Reshaping a minibinder against a phage tail terminator-like protein

The starting design was a 64-residue minibinder of three helices, set against the strands and adjoining loops of a phage tail terminator-like protein from Marinobacter alexandrii. Its second and third helices, with the loop between them, made most of the contact.

Target sequence: MPTNNEIATALFNTLSNAALGYAISWPGLRGEDAAGNNLESFQAPTAPDSVWLEVMFMPNQGIDNGLSPNDGVVPQGIYQVSVMGRPAAGPFKLNDVADQVKALYPKNATISGLVRVQRHPYSVELQPSDDRMMVMVTIPYTG

Starting binder: DSDFEELLEEFLEKVAERFGKKMAKKLRKFFKELFDDDFFDEDNEEFLSNIFDYYFKLMLRIAQ

Computed backbone of the complex, before any changes:
Amino acid sequence: MPTNNEIATALFNTLSNAALGYAISWPGLRGEDAAGNNLESFQAPTAPDSVWLEVMFMPNQGIDNGLSPNDGVVPQGIYQVSVMGRPAAGPFKLNDVADQVKALYPKNATISGLVRVQRHPYSVELQPSDDRMMVMVTIPYTG
Amino acid sequence: DSDFEELLEEFLEKVAERFGKKMAKKLRKFFKELFDDDFFDEDNEEFLSNIFDYYFKLMLRIAQ
């Protein structure tokens, strides 16, 4: 039964290895540039048509930096990839990138032999401000 | 009156106040669909609180 760190690694590597061509902000402010080079400190691109990805991993049972072994319990939670965009990118571009992300995690796929995608990825389009749009792709998983 | 419904309503009230009723309406539909089956335990208060706190903080950061 995989640990939450093993699950996160499998999910993050799937996105990184796909090399979609967008910078990625990983949890903890680390990231990758669009070419896949590691960044110690992620900074959102500033061009008016910028598109980038922000990742969040939300395991069930509140396991952060602590140890919480669950004998006979299958790990589960929410993995999220938010497609972020500045206004000149446009909503069709963000939805296209969101579809590329969803294609990496189809329902019932087994990621690295460790993690199963529990449901079809869900997304929602949000515009929290006039100069930023996002499409949040949410992926329920089991280990 | 599940923990999910209670926490969702608290979250959506904050969203409506800060980002407007249109945004809150979209997020209500999104979370109700996401939690519509038995996969997640609707009474896992810690997990649900963390989810709603994360989404609210994300929108605050993006709105700046």

On helix 2, L27, F30 and L34 lay along target L126, V124 and Y122. Loop residues F39 and F40 gathered around target P140, while helix 3 ran from target I78 across M58 and Q80 to M134 and P128. All structures here were predicted, and each verdict on binding was computed from their interfaces rather than measured.

The first step, I51L, was predicted to be harmless. On helix 3, leucine kept the isoleucine's contact with target I78 and also reached M58, while binder Y54 lost its hydrogen bond to target Q80. The starting design remained the current lead.

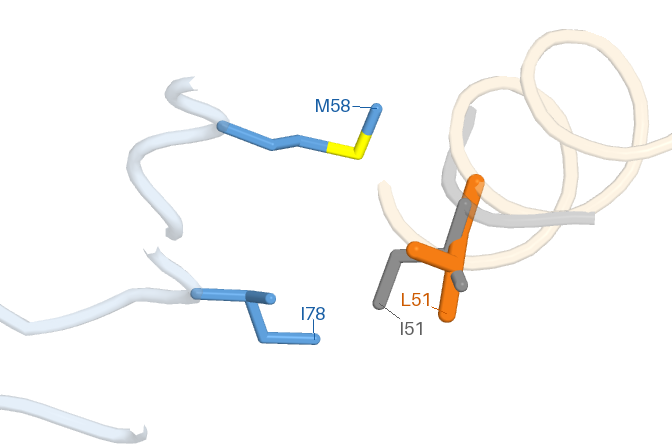
I51L beside target M58 and I78, with the old side chain gray, the new one orange and target residues blue. In every panel, a dashed line is a polar contact in that particular model; only those that persist from model to model count as bonds in the text.

Next, L58D/R61I was predicted to weaken binding and was dropped. Binder L58 had rested against target M134, and binder R61 had formed a salt bridge with target E54. The swaps removed that bridge and put a negative aspartate near the negative E54. Repulsion and lost hydrophobic packing were plausible causes, though the swaps were not tested separately.

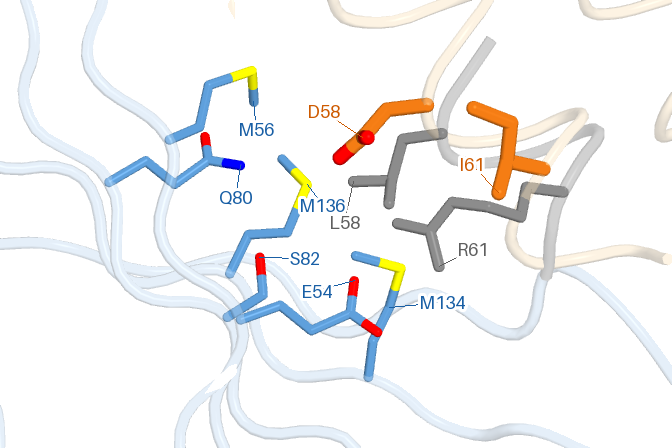
L58D/R61I with target E54, M134 and M136.

F47L/Y54F was predicted to be harmful. Binder F47 had spanned target P59, N60 and I78, whereas the smaller leucine reached only N60. Phenylalanine at 54 still met target M56 and M58 but had no hydroxyl to offer Q80. Either loss could have mattered, and neither swap was kept.

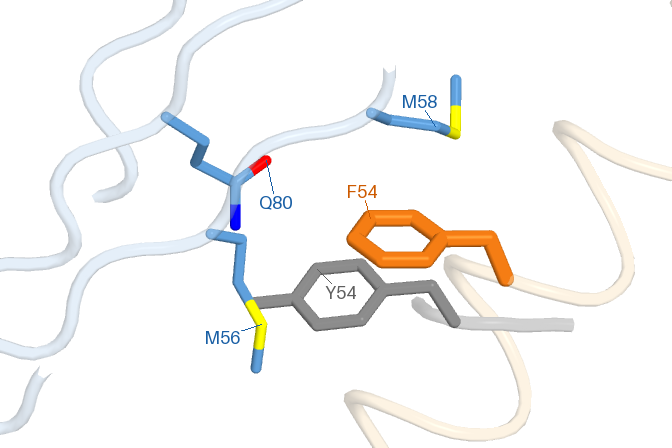
Y54F with target M56, M58 and Q80.

With E46T, predicted binding was essentially unchanged. Neither glutamate nor threonine made a lasting target contact from this helix 3 position, and the current lead stood.

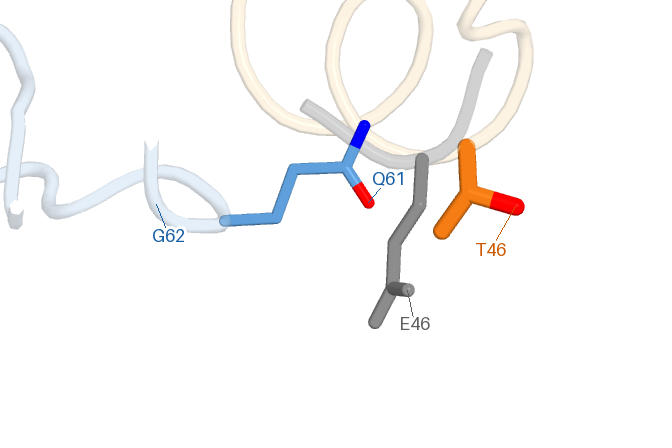
E46T with target Q61 and G62.

E33Q/N44K/A63S was predicted to be harmless but was not adopted. Glutamine at 33 kept a backbone hydrogen bond with target R119 and added contact with Y122, while serine at 63 sat against target P128 as alanine had. In the loop, lysine at 44 gave up a hydrogen bond to target N60. Small gains and losses may have cancelled.

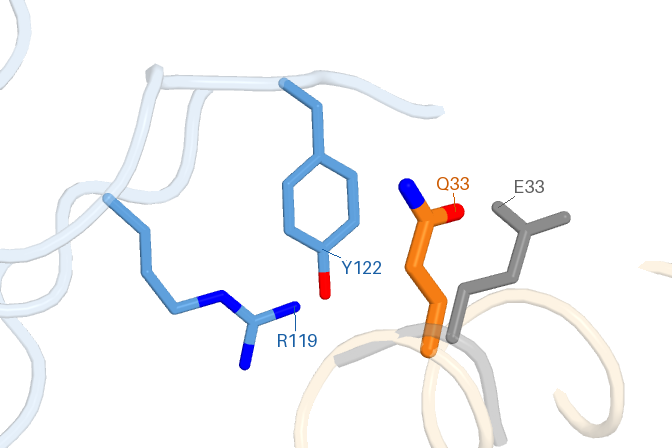
E33Q with target R119 and Y122.

F30H/E33D was predicted to strengthen binding and became the current lead. Both helix 2 residues actually touched less. Of the phenylalanine's partners, target Y122, V124 and T138, histidine retained only V124, and the shorter aspartate merely grazed target R119 and Y122. Elsewhere, binder L58 gained target M84 and M136, and binder M59 reached target L126. The pair may therefore have let helix 3 settle more closely onto hydrophobic surface.

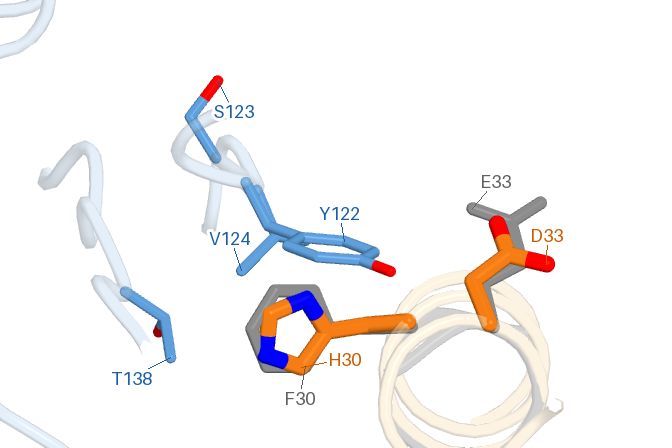
F30H/E33D with target Y122, S123, V124 and T138.

H30Q/D33L/F47L was predicted to destabilize the complex severely and was discarded. It replaced the ring against target V124, the aspartate near target R119, and the ring covering target M58, P59, N60 and I78. The altered binder could not be placed reliably, so there were no new contacts from which to assign blame.

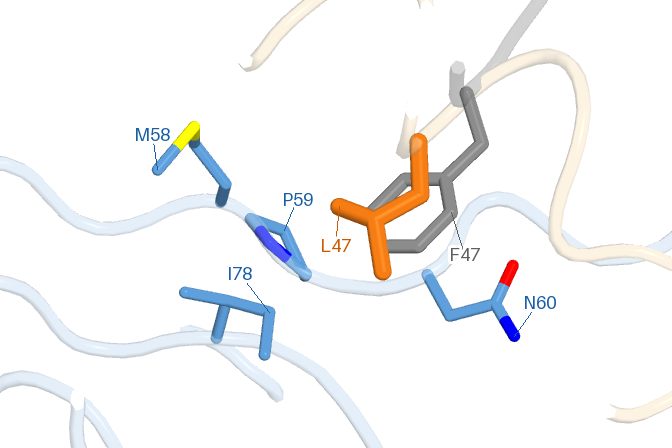
F47L with target M58, P59, N60 and I78.

Predicted binding was weaker after F39N/Y55F, which was set aside. Binder F39 had covered target Q76, Q118, P140 and T142, but the small, polar asparagine only brushed Q118. On helix 3, phenylalanine at 55 preserved ring packing but lost the tyrosine's hydrogen bonds to target Q80 and T138. Both changes were credible costs.

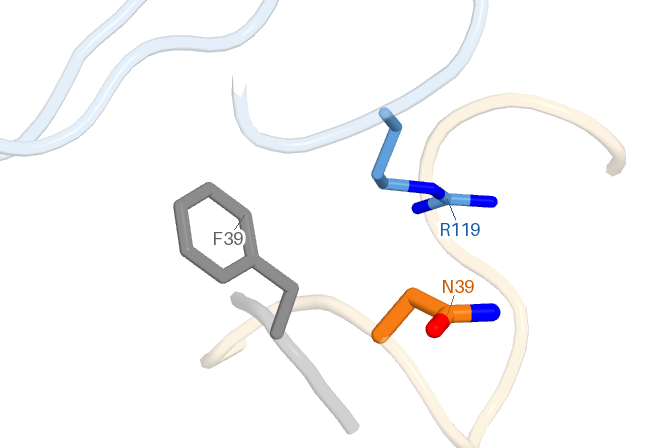
F39N near target R119, with the old binder overlaid on the new pose.

I51L, now made in the design carrying F30H/E33D, was predicted to be neutral and was not retained. Leucine again added target M58 to its contact with I78, while binder Y55 lost its hydrogen bond to target T138. Either branched hydrophobic residue seemed to suit this position.

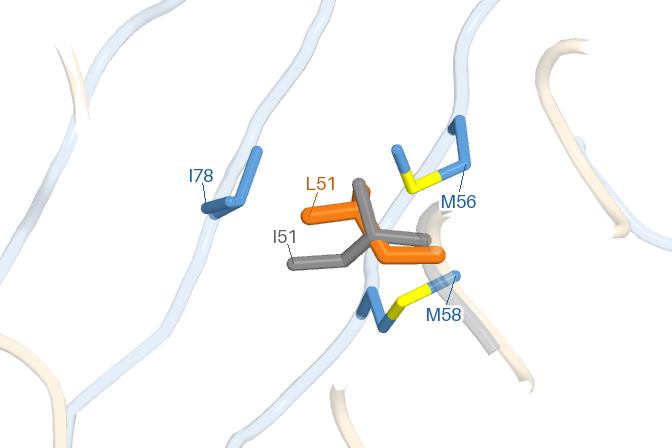
I51L with target M56, M58 and I78.

The swap M23Q was predicted to stabilize the complex and joined the current lead. On helix 2, methionine had lain against target L126, Q127 and P128. Glutamine touched only Q127 but hydrogen-bonded to its backbone, and binder H30 gained a hydrogen bond to target T138. Loops often leave backbone groups free to pair, which may explain why an amide suited this site.

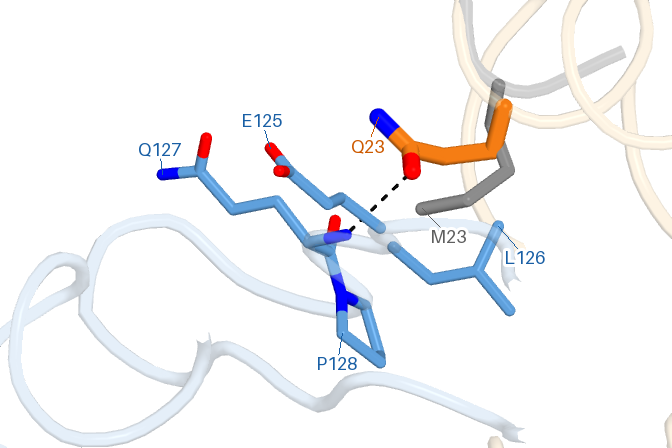
M23Q with target E125, L126, Q127 and P128.

K26A/L34V/F40E was predicted to be helpful, and all three swaps were carried forward. Alanine at 26 surrendered a hydrogen bond to the backbone of target E125. Valine at 34 kept target R119, Y122 and T138 but released I78, and glutamate at 40 abandoned the packing against target G77, I78 and P140.

These losses did not explain the result, but a rearranged binder loop might have. Its F35 now met target I78, and its D36 replaced its D37 in the salt bridge to target R119. No single swap could be credited.

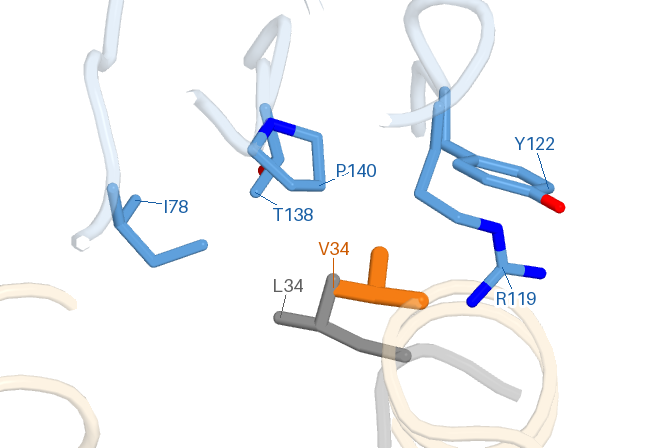
L34V with target I78, R119, Y122, T138 and P140.

After D33W/Y55F/L58V, predicted binding was far weaker, and the current lead was kept. The bulky tryptophan spread over target I78, R119, Y122 and P140 without the aspartate's backbone hydrogen bonds, and the binder shifted. Position 55 lost its hydrogen bond to target T138. Valine at 58 fell short of target M84, M134 and M136, the methionine patch that leucine had covered. Too much bulk at one site and too little at another may together have unseated the helices.

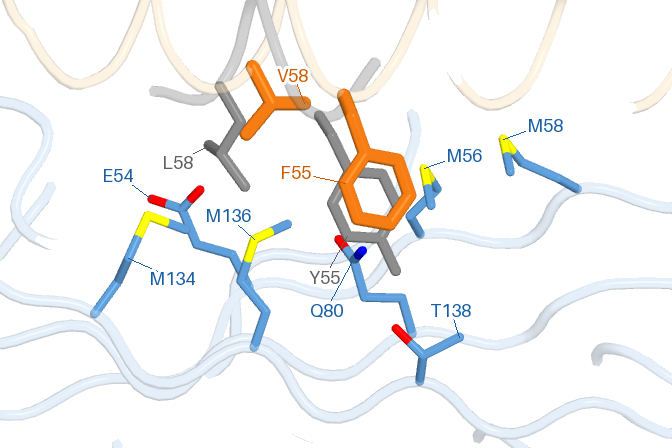
Y55F/L58V with target Q80, M134, M136 and T138.

F35L/F47M was predicted to be very harmful and was rejected. Leucine at 35 still touched target I78, but methionine at 47 kept only N60 from a footprint of target P59, N60, G77 and I78. This suggested that a flexible chain could not stand in for the broad, flat ring, although a cost from F35L could not be excluded.

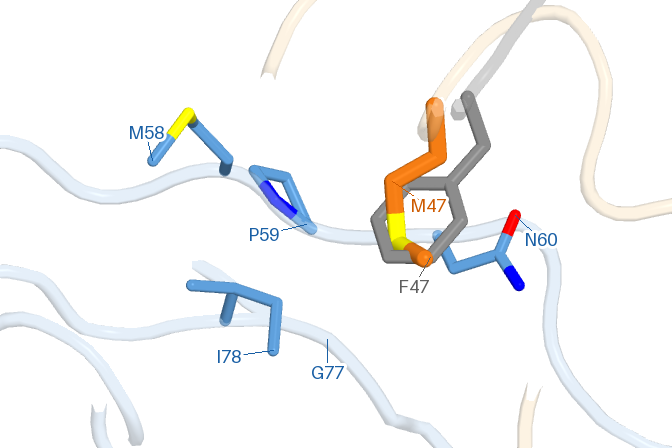
F47M with target P59, N60, G77 and I78.

D36E/Y54K left predicted binding about the same and was not taken up. Glutamate at 36 lost the salt bridge to target R119, but binder D38 supplied one. Lysine at 54 held target M58 while losing M56 and Q80, and binder Y55 picked up both methionines. Neighbors apparently compensated at each site.

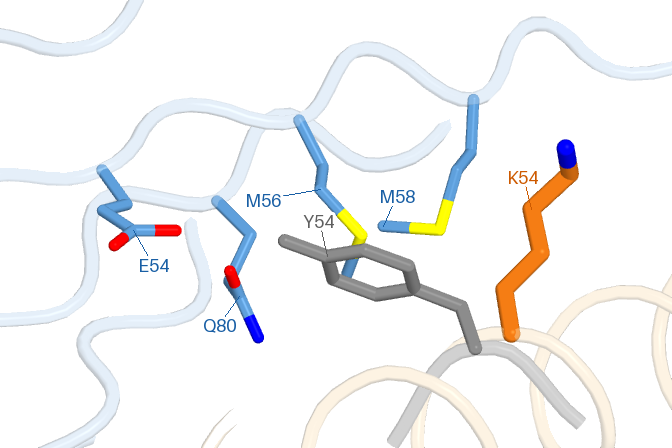
Y54K with target E54, M56, M58 and Q80.

The step A26R/D33E was predicted to be harmless, leaving the current lead in place. Arginine restored the hydrogen bond from position 26 to the backbone of target E125, with no evident benefit. Glutamate at 33 kept the aspartate's backbone hydrogen bonds with target R119 and Y122, so either acid seemed acceptable in this setting.

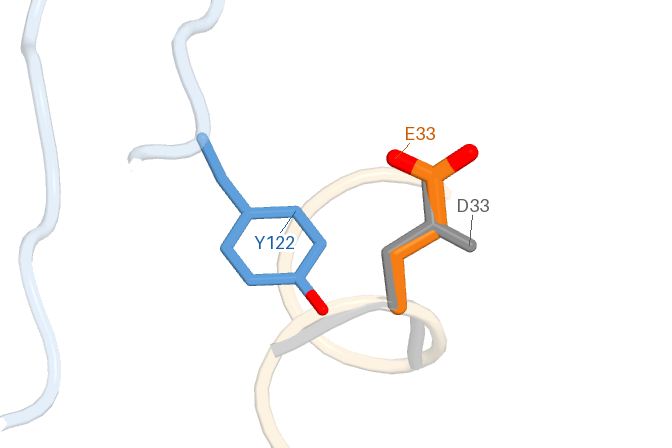
D33E with target Y122.

Y54S/R61S/I62M made little difference to predicted binding and was not kept. Serine at 54 touched only target M56, and serine at 61 lost the salt bridge to target E54. Methionine at 62 retained target M84, P128, R132 and M134 and added W52. Either that packing offset the losses, or the lost contacts had contributed little.

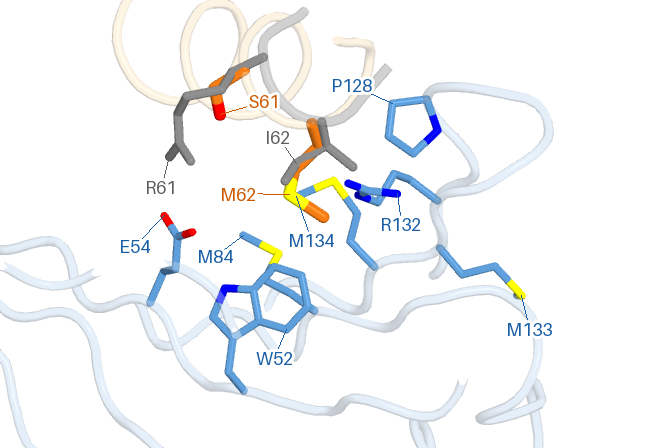
R61S/I62M with target W52, E54, M84, P128, R132 and M134.

E42L/R61Q was predicted to be neutral, and the current lead stayed. Loop position 42 had no stable contact before or after, while glutamine at 61 only skimmed target E54. Once more the salt bridge looked dispensable, which pointed to the aspartate as the likelier problem in L58D/R61I.

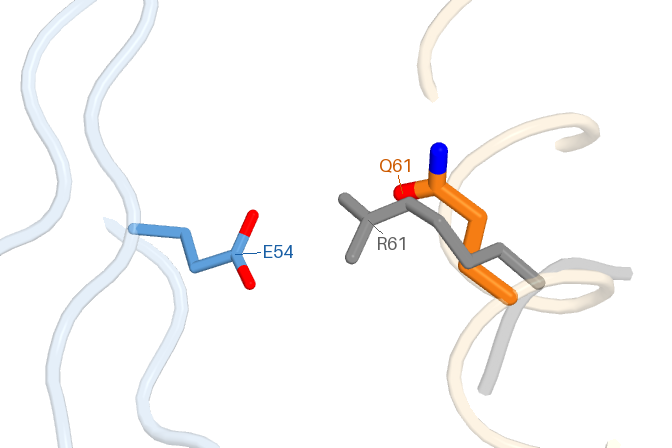
R61Q with target E54.

The best design overall carried M23Q/K26A/F30H/E33D/L34V/F40E. Its interface was modelled with confidence, and its predicted binding was far stronger than that of the start.

Final binder: DSDFEELLEEFLEKVAERFGKKQAKALRKHFKDVFDDDFEDEDNEEFLSNIFDYYFKLMLRIAQ

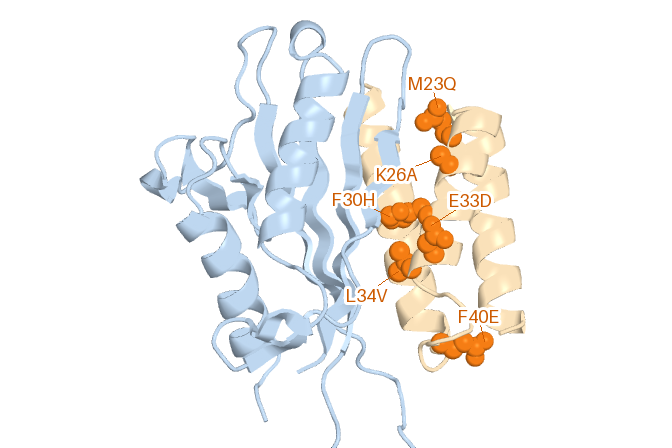
The whole final complex, with the target pale blue, the binder pale orange and side chains that differ from the start as orange spheres.

Against this target, the predictions favored keeping the packing face of helix 3: phenylalanine at 47 over target P59, N60 and I78, tyrosine at 55 beside target Q80 and T138, and leucine at 58 on the methionine patch. On helix 2 they favored glutamine at 23 for the backbone of target Q127, and histidine at 30 near target V124 and T138, together with an acid at 33. They also favored A26, V34 and E40 as a group, with binder F35 on target I78 and an acidic loop residue facing target R119.

Binder positions 42, 46, 51, 54, 61 and 62 tolerated changes. The predictions disfavored designs that lost the ring at 47, lost the hydroxyl at 55, or put a short or acidic residue at 58, as well as those with asparagine at 39 or a large hydrophobic residue at 33. Each of these warnings came from combined swaps, so they were firmest at 47, 55 and 58, where the pattern recurred.